Biochemist: The target is a bacterial DUF2267 domain-containing protein.

Target sequence: MAMHVAAFEKTIEKSNAWIRELMQDLEWNDPQRAYRALRVVLHALRDHLPLGETAQLGAQLPMLLRGLYFEGWRPADRLAKERHEADFLLRVAEYFDNDSELETVGDLSRMVSAVFRILSRHVSRGEIADIVHLLPRELREYWA

Starting minibinder sequence: DHPPDYLRLARMIERSRDSHPDLAARIGAVLLKKVLANIRSLDDIEADLRLEQFLKDYAAAQAQ

Predicted complex (target, then binder):
């Protein structure tokens, strides 16, 4: 007997819409790759933001992506002390599942910027502005 | 779970030295710091010997 919960189906639809937007922006044809990119960048943001801002960003995500965003979160391990662009990018590259198609740091920067642009389209302007001011200054232009 | 593929990351950085020299250098410095921290989780004496060999291999992977 098939069971359908409308709220679950809706959050799947919303989450898949974000994946399709990311694929379009990056010109990628593999939704699993786009999913991994979204996951790893969201986790890097979560770990580099103050706890209150982490919670505020999470509140604006689709329900399924909010669960993904908080998966494995260890607030005591927050990386605030290492707040440079290079720290953020290396963390993303480390966890992007050994993807050989990231050939240069330019590819890495382009991937991170595409995820930030998806967030800018769906998260309130005030929340994005707060995040931008809390991250390393060199990452500000990634949000354009 | 698995440790990062340090060689893959080092090669990504190397491929970027001409196009993104400053960013590549800064990311490389962070990577080296993480590698050194990982080695220092071993016994001090054994870690000293392995550190020398590991840094030699890592530097060769990043070389010009």
């Amino acid at each position: 007997m098939a069971m359908h919960v409308a709220a679950f189906e809706k959050t799947i639809e919303k989450s898949n819409a974000w994946i399709r937007e990311l694929m379009q922006d990056l010109e990628w044809n593999d939704p699993q790759r786009a999913y991994r990119a979204l996951r790893v960048v969201l986790h890097a943001l979560r770990d580099h933001l103050p706890l209150g801002e982490t919670a505020q960003l999470g509140a604006q995500l689709p329900m399924l992506l909010r669960g993904l965003y908080f998966e494995g979160w260890r607030p005591a391990d927050r990386l605030a002390k290492e707040r440079h662009e290079a720290d953020f990018l290396l963390r993303v590259a480390e966890y992007f599942d050994n993807d050989s198609e990231l050939e240069t740091v330019g590819d890495l920067s382009r991937m991170v910027s595409a995820v930030f642009r998806i967030l800018s389209r769906h998260v309130s302007r005030g929340e994005i502005a707060d995040i931008v001011h809390l991250l390393p200054r060199e990452l500000r232009e990634y949000w354009a | 779970d698995h440790p990062p593929d340090y060689l893959r990351l080092a090669r990504m950085i190397e491929r970027s030295r001409d196009s993104h020299p400053d960013l590549a250098a800064r990311i490389g410095a962070v990577l080296l710091k993480k590698v050194l921290a990982n080695i220092r989780s071993l016994d001090d004496i054994e870690a000293d010997l392995r550190l020398e060999q590991f840094l030699k291999d890592y530097a060769a992977a990043q070389a010009q």

Structural biologist: Every structure and binding outcome here is a computer prediction, not a measurement.

Biochemist: The first round is K to R at position 33, in the binder's second helix, where lysine has no lasting contact with the target. Before I put it on the order sheet, does it hurt binding?

Structural biologist: No, it's predicted to be essentially neutral. Arginine keeps the charge and only grazes target D87, which probably adds little. The starting sequence remains our working design.

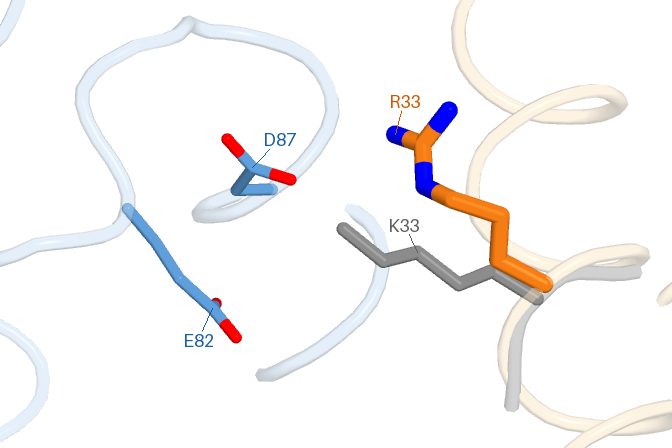
K to R at binder position 33, with the old side chain gray, the new one orange, and target E82 and D87 blue. Each close-up shows one of several predicted models, with close polar atoms joined by dashes; the discussion ignores those that don't recur across predictions.

Biochemist: What is the expected outcome of M to I at position 12 together with K to L at position 33?

Structural biologist: Binder M12, in the first helix, rests against target E103, T104 and V105, while K33 has no steady partner. Binding is expected to diminish, so neither is kept. I12 touches target L102, E103 and T104 but loses V105, and L33 makes no lasting contact. Branched isoleucine may fit less well than flexible methionine, though the pair prevents assigning blame.

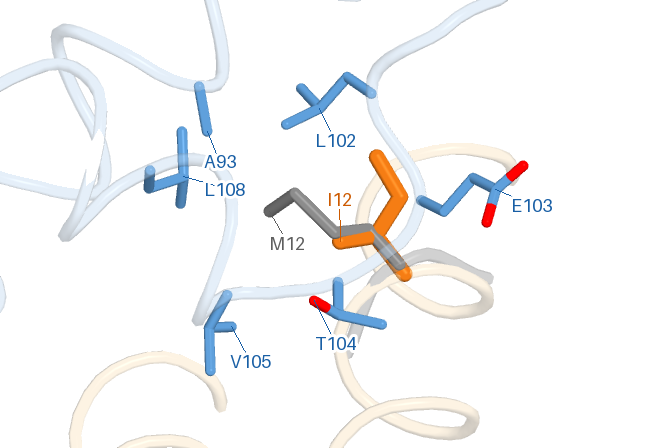
M to I at binder position 12, with target residues including L102, E103, T104 and V105.

Biochemist: Binder R26, in the second helix, forms a salt bridge with target E85. Is the interaction likely to be reinforced by R to L at position 26?

Structural biologist: No, the prediction is that it's undermined, so arginine stays. Leucine just brushes target A86, and that apparently cannot replace the charge pair.

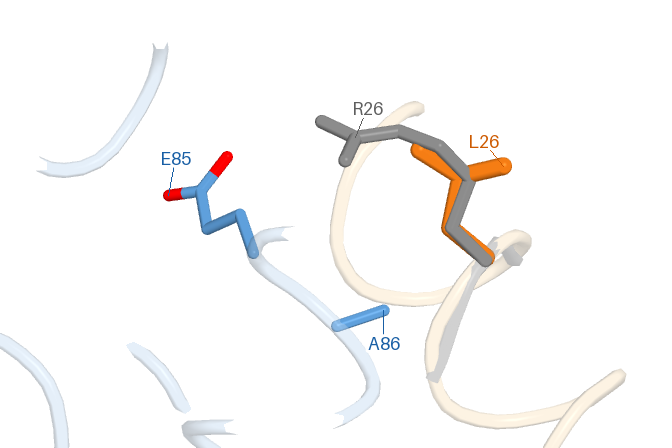
R to L at binder position 26, with target E85 and A86.

Biochemist: What happens to binding if we go with I to Q at position 27?

Structural biologist: That second-helix isoleucine nestles among target A86, L89, L90 and V105. Predicted binding gets much weaker, and the substitution is dropped. The variant has no reliable bound position, so its contacts are unknown. Burying a polar amide in that hydrophobic patch is probably costly.

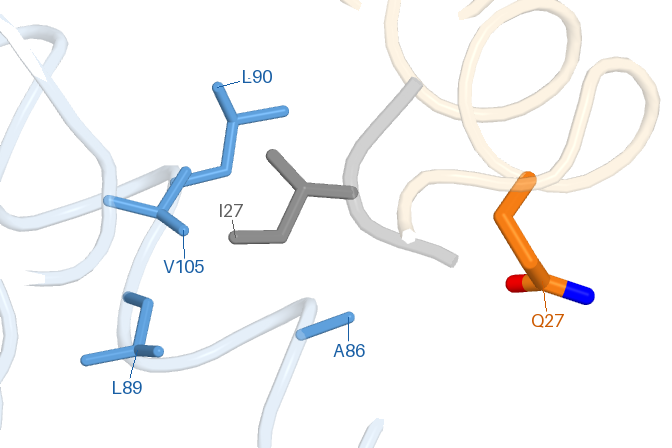
I to Q at binder position 27, overlaid on the earlier pose, with target A86, L89, L90 and V105.

Biochemist: Binder R8, in the first helix, hydrogen-bonds to the target's A93 backbone and to N98, which it also leans on. Would R to L at position 8 hurt binding?

Structural biologist: No, it's modelled as about neutral, and the working design stands. Leucine gives up both hydrogen bonds and scarcely reaches target N98. Those bonds may be worth little because water competes for them.

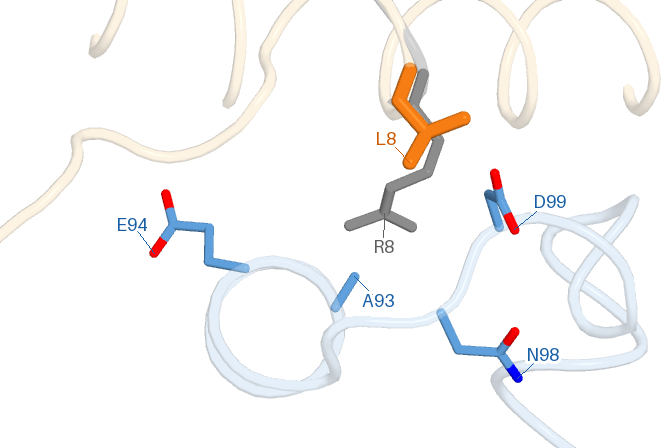
R to L at binder position 8, with target A93, E94, N98 and D99.

Biochemist: What should I expect from R to E at position 8, replacing that same partner of target A93 and N98?

Structural biologist: Computed binding is about unchanged, so R8 remains. Glutamate also makes only glancing contact with target N98. Tolerance of a reversed charge suggests this side chain contributes little.

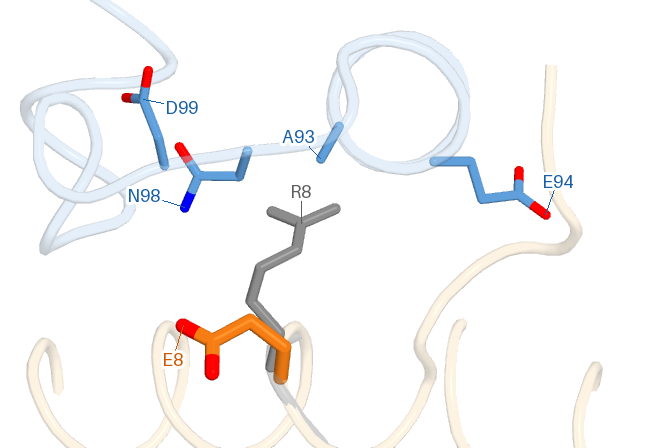
R to E at binder position 8, with target A93, E94, N98 and D99.

Biochemist: Next to R8, binder L9 lies against target A93 and E94. Is the interaction likely to be reinforced by R to K at position 8 plus L to E at position 9?

Structural biologist: No, it's predicted to be severely undermined, and both are discarded. No dependable bound arrangement emerges. Since position 8 tolerates more drastic substitutions, I suspect E9, which trades hydrophobic contact for a negative charge beside target E94. It isn't tested alone, though.

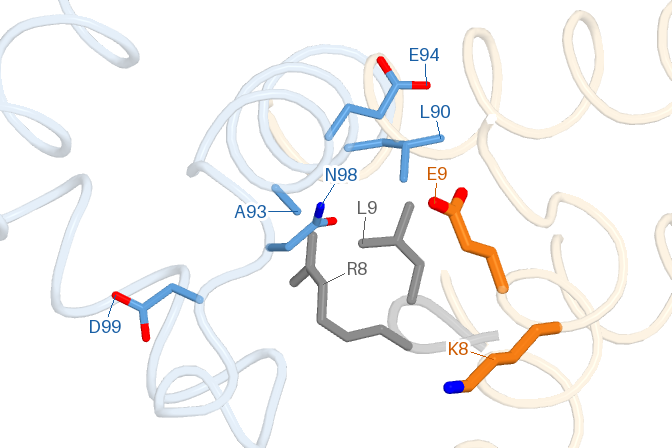
R to K at binder position 8 and L to E at position 9, overlaid on the earlier pose, with target residues including A93, E94 and N98.

Biochemist: Binder D48, in the third helix, has no steady target contact. Before I order D to Y at position 48, does it hurt binding?

Structural biologist: No, it's predicted to help a great deal, and Y48 enters the working design. Tyrosine doesn't engage the target either, and binder V30 loses its contact with target A86, so the contacts don't explain the gain. An effect on the binder's own fold is one possibility.

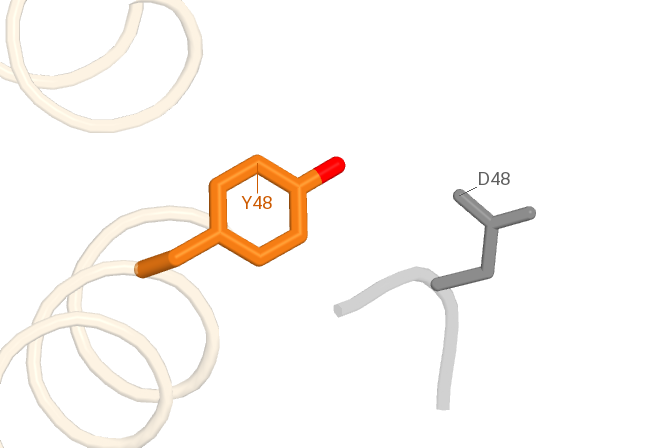
D to Y at binder position 48, with the old binder overlaid on the new pose and no target residue close enough to draw.

Biochemist: What is the expected outcome of P to V at position 3 with L to D at position 42?

Structural biologist: Binder P3, in the opening loop, and L42, in the third helix, both lack lasting target contacts. Binding is expected to improve, and both substitutions join Y48 in the working design. Neither new residue engages the target, but binder H2 now hydrogen-bonds to the backbone of target E94 and rests on Y95. Removing proline may free the loop to do that, although neither substitution can be credited alone.

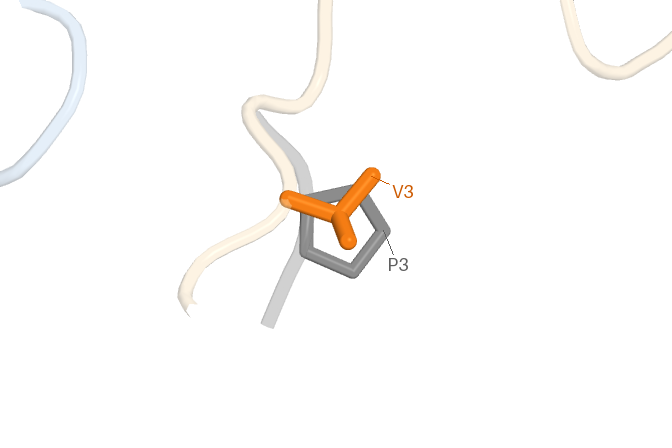
P to V at binder position 3, with no target residue close enough to draw.

Biochemist: In the second helix, binder L23 touches target L89 and V105, and binder L31 touches target L90. Would L to F at both positions 23 and 31 reinforce the interaction?

Structural biologist: No, the modelled interaction is weaker, so both leucines stay. The rings keep those partners, and F23 adds target S109. However, binder I27 loses target V105, and binder V30 shifts from target L90 to A86. The extra bulk may disturb neighbouring packing.

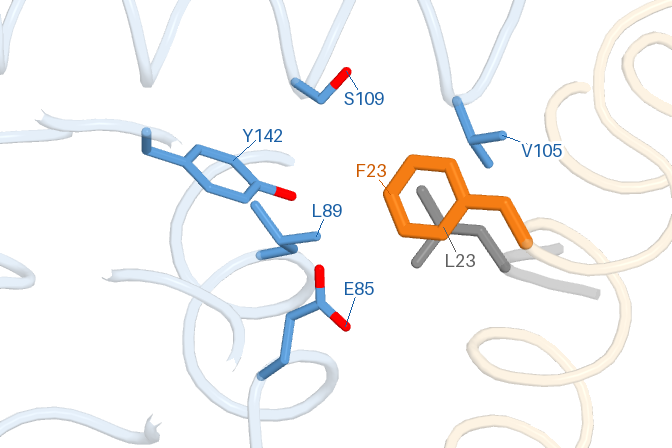
L to F at binder position 23, with target residues including L89, V105 and S109.

Biochemist: What happens if we go with A to I at position 24?

Structural biologist: In the working design, this second-helix alanine sits against target V105. Predicted binding gets far weaker, so alanine stays. Isoleucine hardly meets V105, binder H20 loses it, and binder L23 loses target L89. Binder K34 also switches its salt bridge from target E94 to D87. A larger side chain seems to push this close fit out of register.

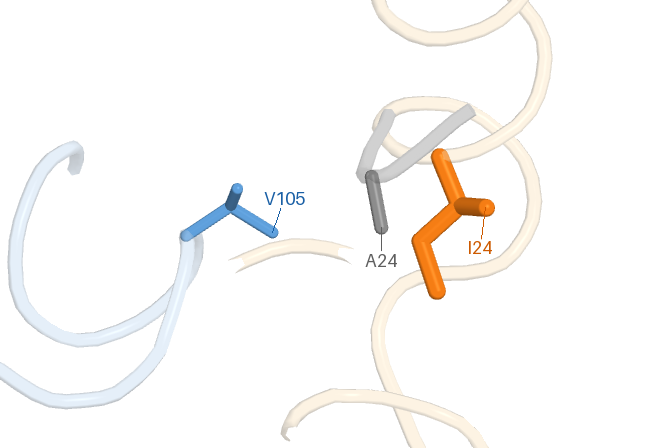
A to I at binder position 24, with target V105.

Biochemist: Binder P4, in the opening loop, touches target E94, while binder A37, in the second helix, has no steady partner. Does P to I at position 4 with A to P at position 37 hurt binding?

Structural biologist: No, the pair is computed to be essentially neutral, and isn't adopted. I4 still touches target E94, and P37 stays off the interface. Proline often disrupts helices, but no net cost shows here.

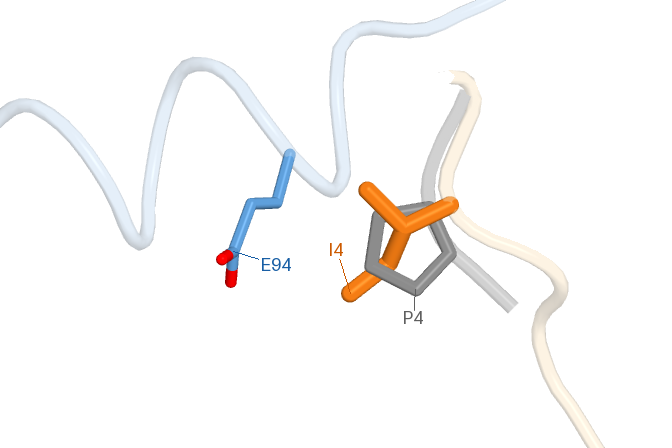
P to I at binder position 4, with target E94.

Biochemist: What outcome is expected for L to M at position 23 plus V to F at position 30?

Structural biologist: Binder L23 contacts target L89 and V105, and V30, further along the binder's second helix, contacts target L90. The prediction is diminished binding, so neither carries forward. M23 keeps target V105 but trades L89 for S109, while F30 spreads over target E82, H84, A86, D87 and L90. Losing L89 or placing a ring among acidic residues could each be responsible. Touching more of the target is no guarantee of a better fit.

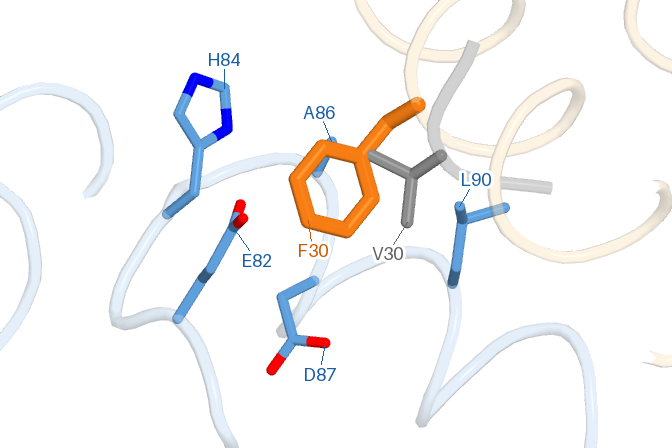
V to F at binder position 30, with target E82, H84, A86, D87 and L90.

Biochemist: Binder I13, in the first helix, skims target V105, and binder I27 fills the target's A86, L89, L90 and V105 patch. Is the interaction likely to be reinforced by I to L at position 13 with I to Y at position 27?

Structural biologist: No, it's predicted to be greatly undermined, and both are dropped. Each new residue keeps its predecessor's partners, but binder L23 loses target L89. Tyrosine's rigid bulk and hydroxyl may suit the patch poorly, although L13 could contribute.

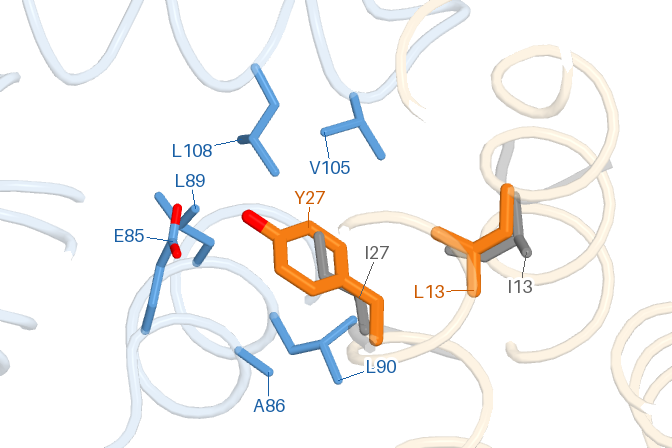
I to Y at binder position 27 and I to L at position 13, with target residues including A86, L89, L90 and V105.

Biochemist: What happens with H to N at position 20 and D to L at position 42?

Structural biologist: Binder H20, in the loop between the first two helices, lies against target V105 and G106, while binder D42 has no steady contact. Predicted binding is roughly unchanged, so the working design holds. N20 keeps V105 and hydrogen-bonds to the G106 backbone, plausibly standing in for histidine. L42 stays out of contact. Its return hints that D42 isn't essential, unless the two substitutions offset each other.

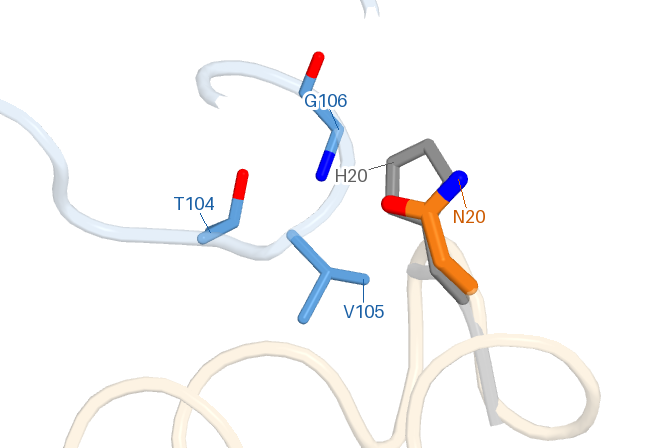
H to N at binder position 20, with target T104, V105 and G106.

Biochemist: Back to binder I13, skimming target V105, and binder I27, in the hydrophobic patch. Before I order I to V at position 13 with I to M at position 27, does binding suffer?

Structural biologist: No, it's expected to stay about level, and both isoleucines remain. V13 has no lasting target contact, while M27 keeps target A86, L89, L90 and V105. Binder M12 also picks up target L102 and E103. Being nonpolar and flexible, methionine probably adapts to the patch better than glutamine or tyrosine.

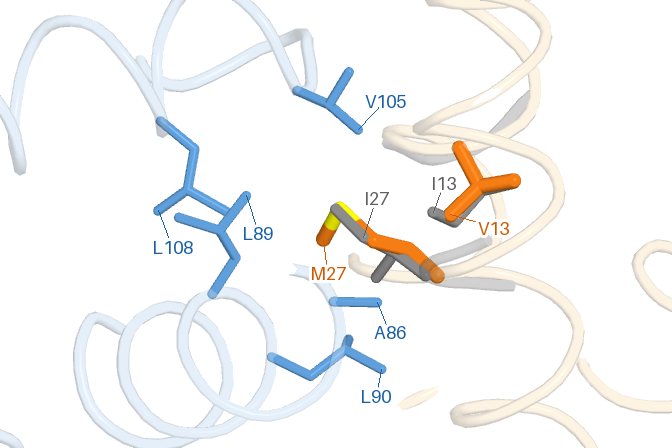
I to M at binder position 27 and I to V at position 13, with target residues including A86, L89, L90 and V105.

Biochemist: What is the expected outcome of D to Q at position 1 and P to V at position 4?

Structural biologist: In the binder's opening loop, D1 has no steady partner and P4 touches target E94. Binding is expected to be about unchanged, so neither is kept. Q1 stays free and V4 still meets E94, suggesting that this contact doesn't need proline.

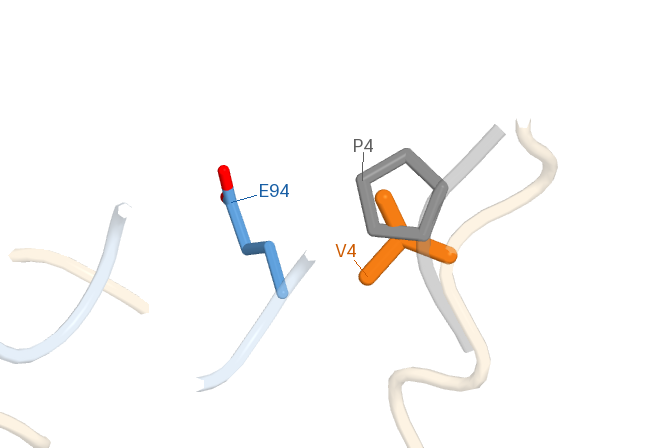
P to V at binder position 4, with target E94.

Biochemist: Which design comes out best overall?

Structural biologist: The one carrying P to V at position 3, L to D at position 42 and D to Y at position 48. It's predicted to bind far better than the start, with a confidently modelled interface.

Final sequence: DHVPDYLRLARMIERSRDSHPDLAARIGAVLLKKVLANIRSDDDIEAYLRLEQFLKDYAAAQAQ

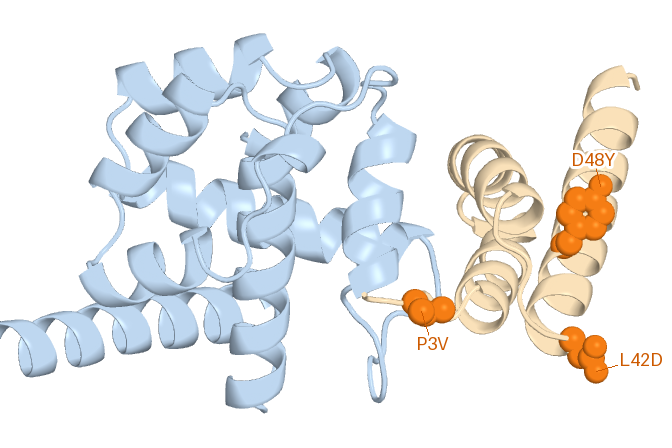
The final complex, with the target pale blue, the binder pale orange, and side chains that differ from the start as orange spheres.

Biochemist: So what does this target want from a binder?

Structural biologist: The predictions favor closely fitted nonpolar side chains against target A86, L89, L90 and V105. On the binder, that means isoleucine or perhaps methionine at 27, a small alanine at 24, and, judging from paired substitutions, leucines at 23 and 31 with valine at 30. They also favor arginine at 26 opposite target E85, and probably leucine at 9 and methionine at 12. Binder R15, S16 and K34 make polar contacts with target E103, V105 and E94 respectively, but their importance is untested.

Binder positions 4, 8 and 20 appear more forgiving. The predicted gains come from positions without direct target contact, so those deserve attention too. At the interface, the predictions argue against polar groups at 27, extra bulk at 24 and losing the charge at 26, and, less certainly, against an acid at 9 or aromatic rings along the second helix's binding face.